Side-chain changes in a minibinder against ribosomal protein uL13

The target is the bacterial large ribosomal subunit protein uL13.

Target sequence: MKTFSLKNSEVSRDWVVFDASDKILGRFATKIADKLRGKDKPTFTPHVDGGDFVVVINADKVKVTGNKAEQKKYYKHSLYPGGLKEKSYKEVLESTPERIIENAVKGMLPKNKLGKSIIKKLKVYSGSEHPHESQNPSVWNPKI

Starting binder sequence: GEREALLYHLRAKDNYSDAEDPGASAELKVFPYRSAIFYLNKALAAGGDPEILNNLKEFIEAKLAEAEAEDRRERHHHH

This is the structural model for those sequences.
Amino acid sequence: MKTFSLKNSEVSRDWVVFDASDKILGRFATKIADKLRGKDKPTFTPHVDGGDFVVVINADKVKVTGNKAEQKKYYKHSLYPGGLKEKSYKEVLESTPERIIENAVKGMLPKNKLGKSIIKKLKVYSGSEHPHESQNPSVWNPKI
Amino acid sequence: GEREALLYHLRAKDNYSDAEDPGASAELKVFPYRSAIFYLNKALAAGGDPEILNNLKEFIEAKLAEAEAEDRRERHHHH
Repeated sequence: MKTFSLKNSEVSRDWVVFDASDKILGRFATKIADKLRGKDKPTFTPHVDGGDFVVVINADKVKVTGNKAEQKKYYKHSLYPGGLKEKSYKEVLESTPERIIENAVKGMLPKNKLGKSIIKKLKVYSGSEHPHESQNPSVWNPKI
Repeated sequence: GEREALLYHLRAKDNYSDAEDPGASAELKVFPYRSAIFYLNKALAAGGDPEILNNLKEFIEAKLAEAEAEDRRERHHHH
């Protein structure tokens, strides 16, 4: 049986916005990864980046349980007074809610060039503002 | 505050780095550049150093304009 194979010139992408307020990270990260990969589309092709753009808002209000909740609190208390040193730059970034969500989703994507392309379509923001209003993203409320 | 401005500045640099990935198509570069500029504006509003931040913002705005022009050419020729 011949498998359908989507070509790059045939890709059509939508934009969706997901509100992370009071959502548990581990439960929605899989849904975001599937949306980015295009698994919800009948034309899904595993080696083609055919998924939609996902904008996550209110990342600062995500619910993190267990060990991740402890890490989130520790981050708030680990910022250095004064100027930033290069080695602490990565520590600060990896502890932000945006990066935590990005890393959770990234862990569910292929560890290759395709996965690097797919993750670029994830845009995460703390708060309700984002610069993608002109793309008219539709509100997306996946069942968890 | 200074902490908030630093975090926004770091997010801007992170998004700029994503846009500079040599494997990214013009379509995939435009939105990271816009995100970088968004975070630079946030850093300015939070009280970050305007000389440093505005210089970086102008630089990234030029990169965004180049990426937008490239994206339009690619979509026009494709369509």

All structures and binding effects described here are computational predictions, and none has been measured experimentally.

In round 1, L7F+R11N is predicted to bind the target more loosely than the starting design, which remains the current lead. In the binder's first helix, L7 touches target Y75, L79 and V92, whereas F7 keeps only V92. The shorter N11 loses the salt bridge to target E102 and only grazes E98. Either loss could be responsible.

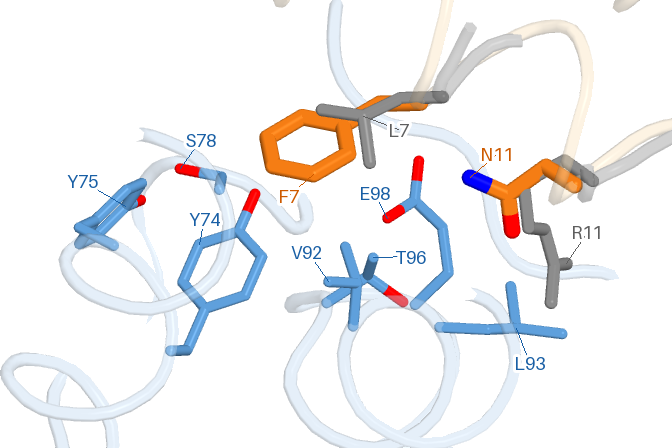
L7F+R11N near target Y75, V92 and E98, with old side chains gray, new ones orange and target residues blue. Only one of the repeated predictions is pictured each time, with dashes for its possible hydrogen bonds; a bond that most other predictions lack is treated as absent in the text.

Predicted affinity after L28W in round 2 stands about level with that of the current lead, and the change is not kept. This second-helix position trades target F53 and K120 for R13 and K121, while binder E27 loses its salt bridge to R13. Gains and losses appear to cancel.

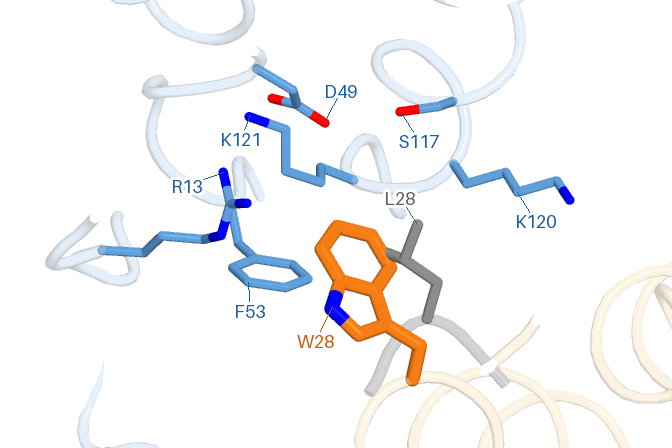
L28W among target R13, F53, K120 and K121.

Round 3, S35Q+H78T, strongly destabilizes the modelled complex. Binder S35 had hydrogen-bonded to target Y125, and H78, in the third helix, had touched target S9. The variant cannot be placed reliably on the target. Glutamine may be too long for the serine's site, but the two changes are not separated.

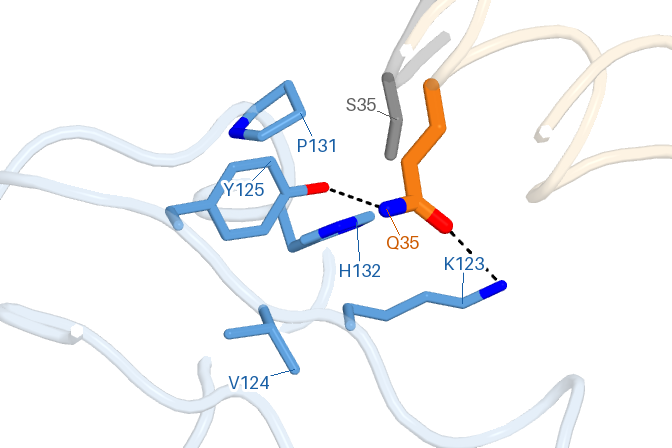
S35Q beside target K123, Y125 and H132.

After L10S+F38A in round 4, predicted affinity is far lower, and no dependable binding mode emerges. In the current lead, L10 rests against target Y89 and L93, and F38 covers target Y125 and the E129–P131 loop. Shrinking both probably removes nonpolar support from the first and second helices at once.

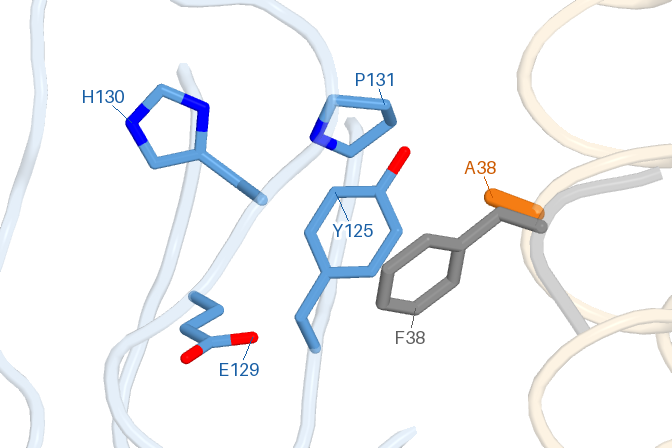
F38A opposite target Y125, E129, H130 and P131.

In round 5, K13Y is predicted to bind much like the current lead and is set aside. Neither side chain makes a lasting target contact from this first-helix position, which is consistent with the lack of effect.

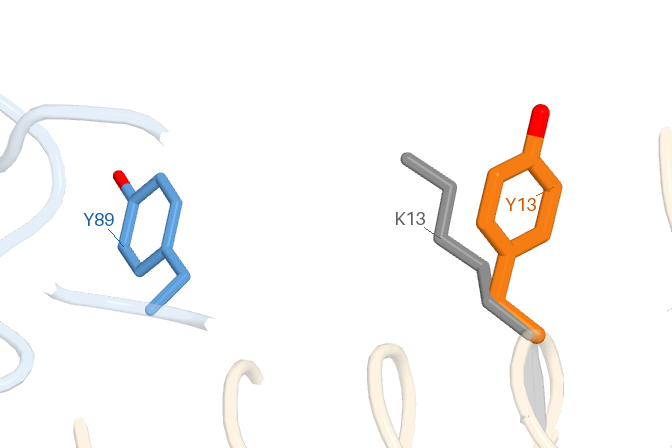
K13Y with target Y89.

Computed affinity after R11A in round 6 stands below that of the current lead. Alanine gives up both the packing against target E98 and the salt bridge to E102, and the binder shifts. New contacts, including a salt bridge from binder D18 to target K123, do not compensate. Position 11 seems to need enough length to reach the target.

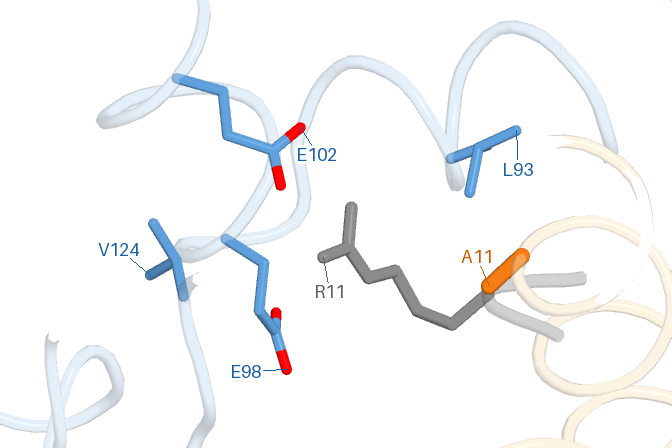
R11A near target L93, E98 and E102.

Round 7, F38R, greatly destabilizes the predicted complex, leaving its geometry uncertain. Arginine is large, but its flexible, charged side chain is probably a poor substitute for a flat nonpolar ring against target Y125 and P131.

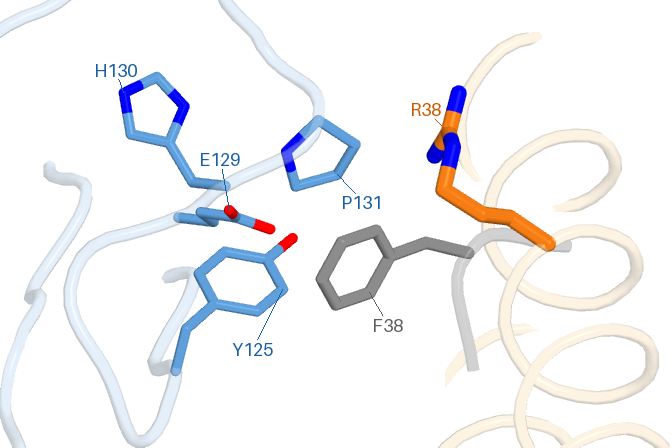
F38R facing target Y125, H130 and P131.

After F38V in round 8, expected affinity is again far lower, with no reliable placement of the binder. Valine is nonpolar but short and branched, so hydrophobicity alone appears insufficient on the surface formed by target Y125 and the adjoining loop.

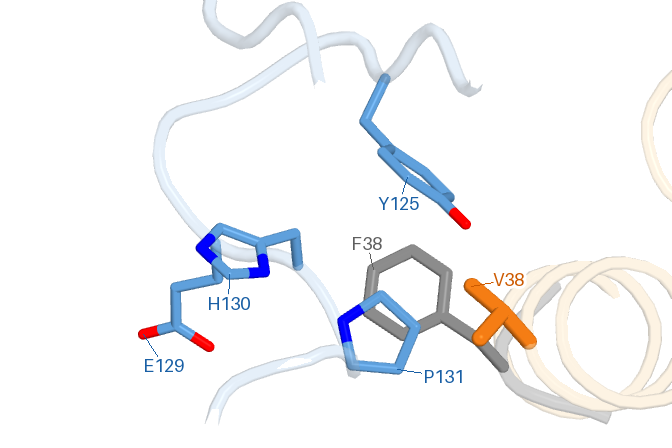
F38V with target Y125, E129 and P131.

In round 9, E27D+F31L is predicted to bind more loosely than the current lead. The shorter D27 loses the salt bridge to target R13 and most of its contact with F53. L31 retains target W15, F53 and H132 and exchanges Q135 for K123, while binder K42 loses its salt bridge to target E129. The lost charge pairs may matter, though neither change is tested alone.

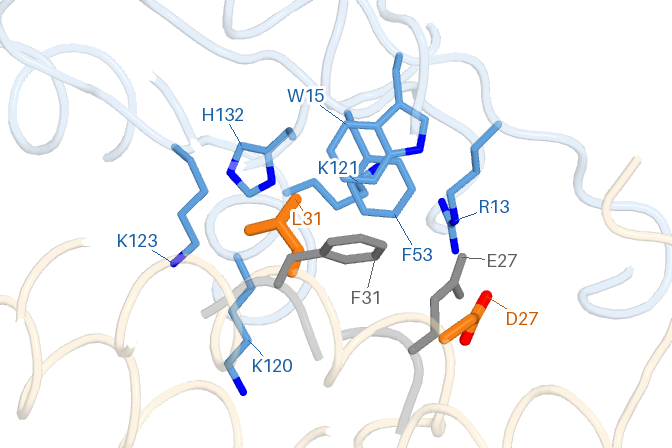
E27D+F31L near target R13, W15, F53 and H132.

Predicted affinity after R11M+D14E in round 10 stands above that of the current lead, and both changes are carried forward. M11 lies against target L93 and E98, giving up the E102 salt bridge but removing a positive charge near target R99. E14 keeps the salt bridge to R99 without the aspartate's closeness to the negative E102, and binder D18 now pairs with target K123. Reduced repulsion and added nonpolar packing could both contribute, so the credit belongs to the pair.

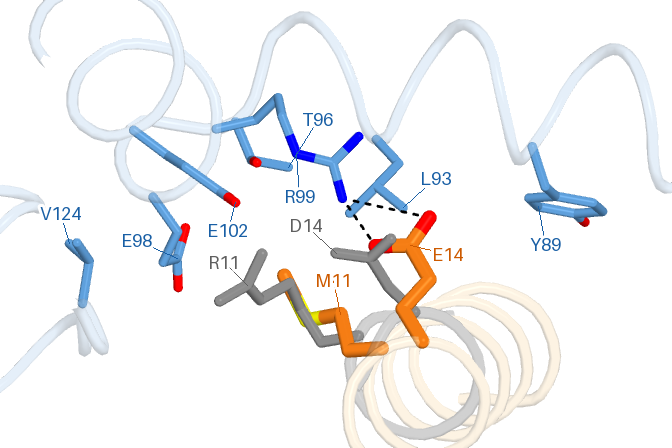
R11M+D14E alongside target L93, E98, R99 and E102.

Round 11, E14Y+N15F, severely destabilizes the modelled complex, and no trustworthy arrangement is found. Tyrosine cannot reproduce the salt bridge from E14 to target R99, and the phenylalanine side chain cannot hydrogen-bond to target K123 as N15 does. Two bulky rings seem ill suited to these basic partners.

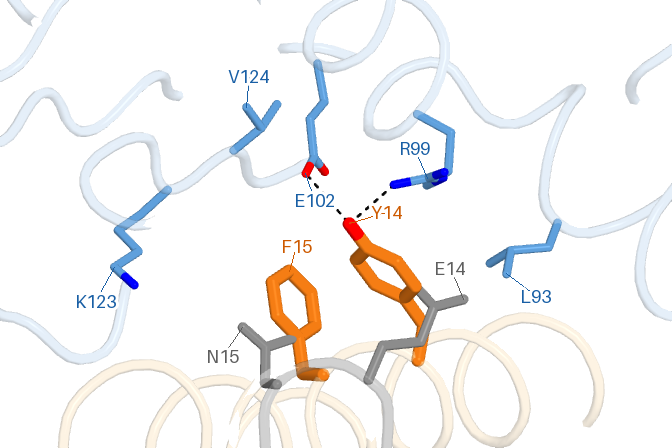
E14Y+N15F near target R99, E102 and K123.

After P32L in round 12, predicted affinity is far higher, and this variant becomes the current lead. The contacts do not explain the gain: proline only brushes target K123, and leucine only brushes K120 and K123. Binder L28 moves from target F53 to K120, while binder D18 and E27 lose salt bridges. Because proline lacks the backbone amide hydrogen used in helical hydrogen bonding, replacing it may steady the second helix.

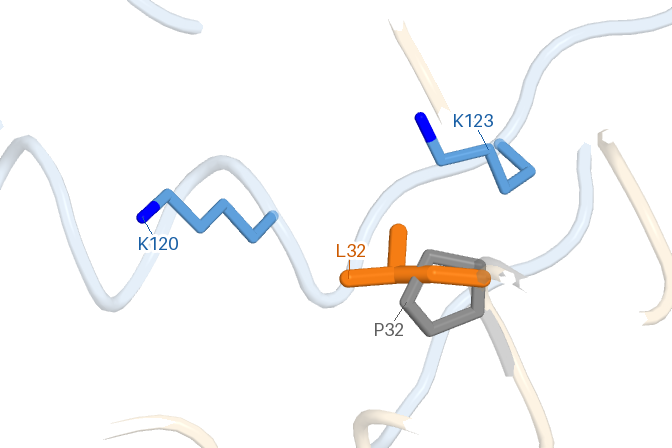
P32L beside target K120 and K123.

In round 13, E14W+F31D is predicted to bind far more loosely, without a well-defined position on the target. Tryptophan removes the charge that pairs with target R99. Aspartate introduces a charge where F31 sat in a pocket lined by target W15, F53, V55 and H132, among others. Either could be costly.

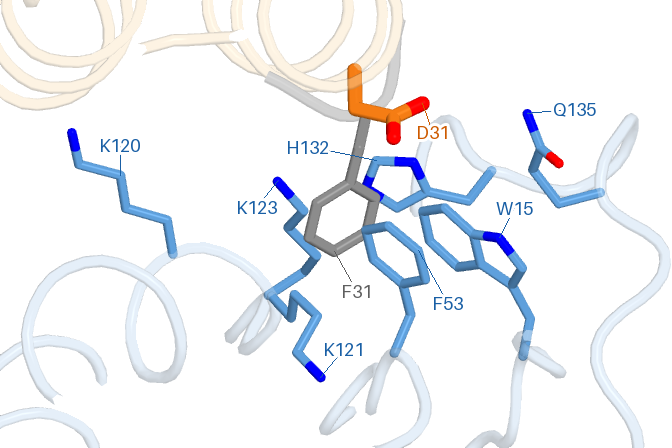
F31D among target W15, F53, K123 and H132.

Modelled affinity after F31R in round 14 stands far below that of the current lead, and the binder's placement is again unresolved. This single change suggests that the pocket around target W15 and F53 tolerates charge poorly, probably because a buried charged group must shed its water.

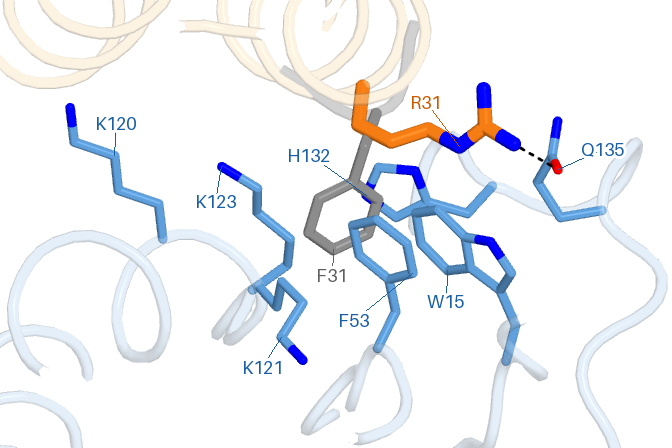
F31R with target W15, F53, K121 and H132.

Round 15, N15D, leaves the predicted stability of the complex essentially unchanged, and N15 is retained. A hydrogen bond to target K123 becomes a salt bridge, and packing against that lysine persists. The added attraction may be offset by the cost of desolvating the aspartate.

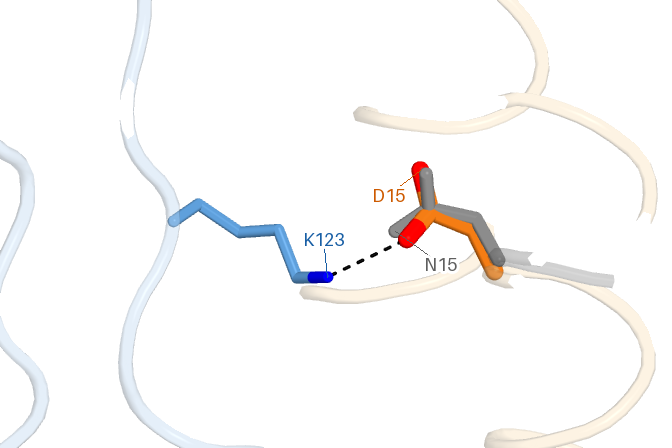
N15D next to target K123.

After F38M in round 16, computed affinity is far lower. Methionine still meets target Y125, E129 and P131 and even adds H130, so the contacts alone do not account for the drop. Together with the alanine, arginine and valine variants, this suggests that the site favors a rigid aromatic face against the tyrosine and proline rings.

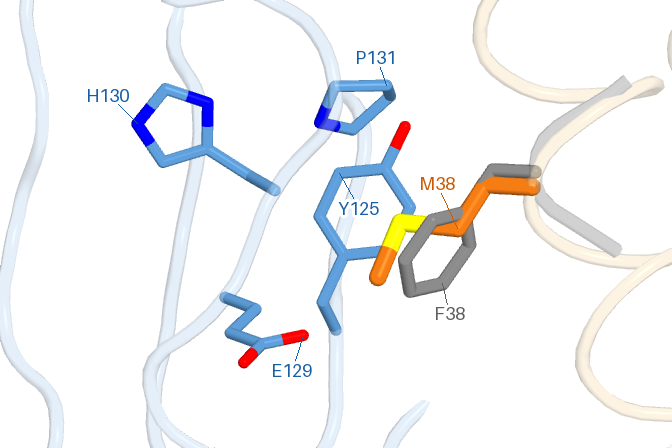
F38M against target Y125, E129, H130 and P131.

In round 17, R3Y is predicted to bind about as tightly as the current lead and is not adopted. Near the start of the first helix, tyrosine keeps the contact with target Y89, adds V92 and hydrogen-bonds to the backbone of target H77. These extra contacts bring no evident benefit.

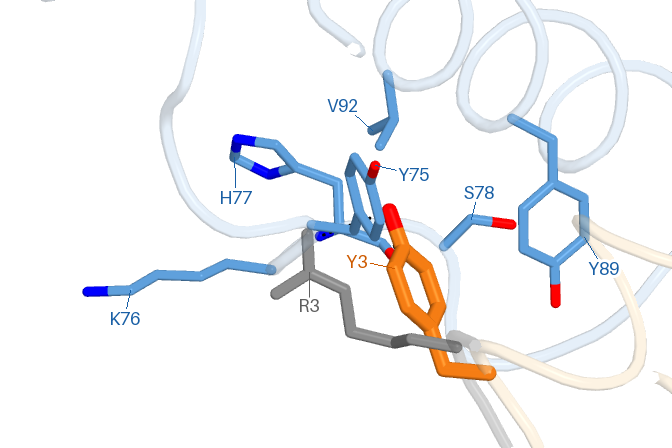
R3Y near target H77, Y89 and V92.

Predicted affinity after F31M in round 18 stands above that of the current lead, and the change is kept. Methionine holds target W15, F53, K121, K123 and H132 but releases V55 and L122, while binder L28 regains target F53. A flexible, unbranched nonpolar chain may fit the pocket more easily and let its neighbor settle. The same substitution thus has opposite predicted effects at positions 31 and 38.

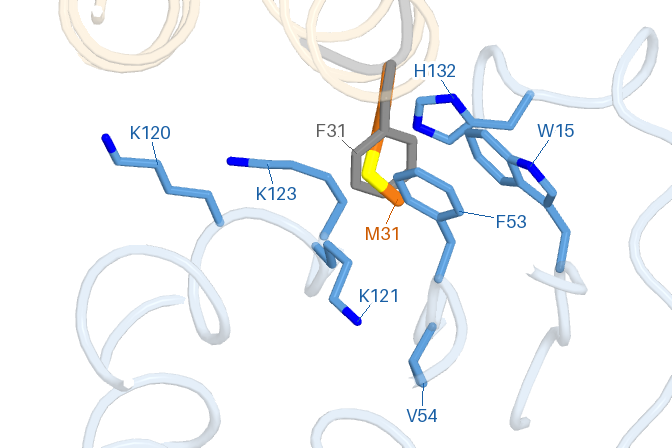
F31M among target W15, F53, K121, K123 and H132.

Round 19, R3Y+S35I, strongly destabilizes the modelled complex and is discarded. Y3 trades target Y89 and a hydrogen bond to the Y80 backbone for P81, L84 and V92. I35 loses the hydrogen bond to target Y125 and meets K123 and H132 instead. The binder shifts, separating its L10 from target E86 and K90 and breaking the hydrogen bond from its N15 to K123. Since R3Y alone was neutral, S35I is the likelier cause, although that comparison preceded F31M.

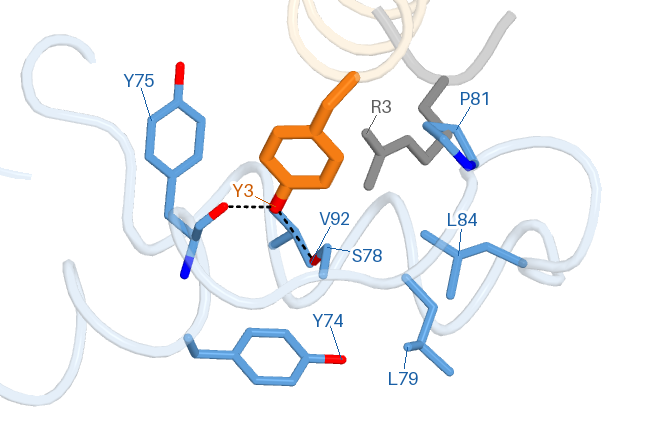
R3Y near target P81, L84 and V92.

The best design overall carries R11M+D14E+F31M+P32L and is predicted to bind far more tightly than the starting design, with a confidently modelled interface.

Final binder sequence: GEREALLYHLMAKENYSDAEDPGASAELKVMLYRSAIFYLNKALAAGGDPEILNNLKEFIEAKLAEAEAEDRRERHHHH

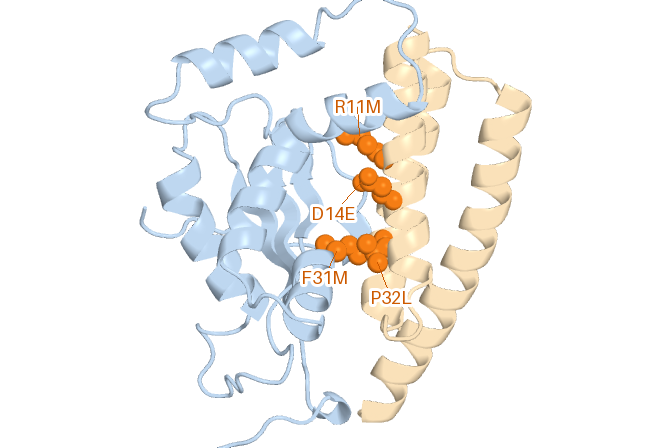
The final complex, with the target pale blue, the binder pale orange and side chains that differ from the start as orange spheres.

The predictions favor a binder that engages uL13 through two helices. On the second, they favor phenylalanine at 38 against target Y125 and P131, and a nonpolar residue at 31, methionine being the best tried, in the pocket around target W15, F53 and H132. A small hydrogen-bonding serine at 35 also appears important, though it was only changed alongside other positions, and helix-forming leucine is much preferred to proline at 32. On the first helix, the favored combination is a long, uncharged M11 against target L93 and E98 with an acidic E14 at target R99, while either asparagine or aspartate at 15 suits target K123. The predictions argue against charge at 31, loss of the ring at 38, short side chains at 11 and, less certainly, added bulk at 35 or aromatic residues at 14 and 15.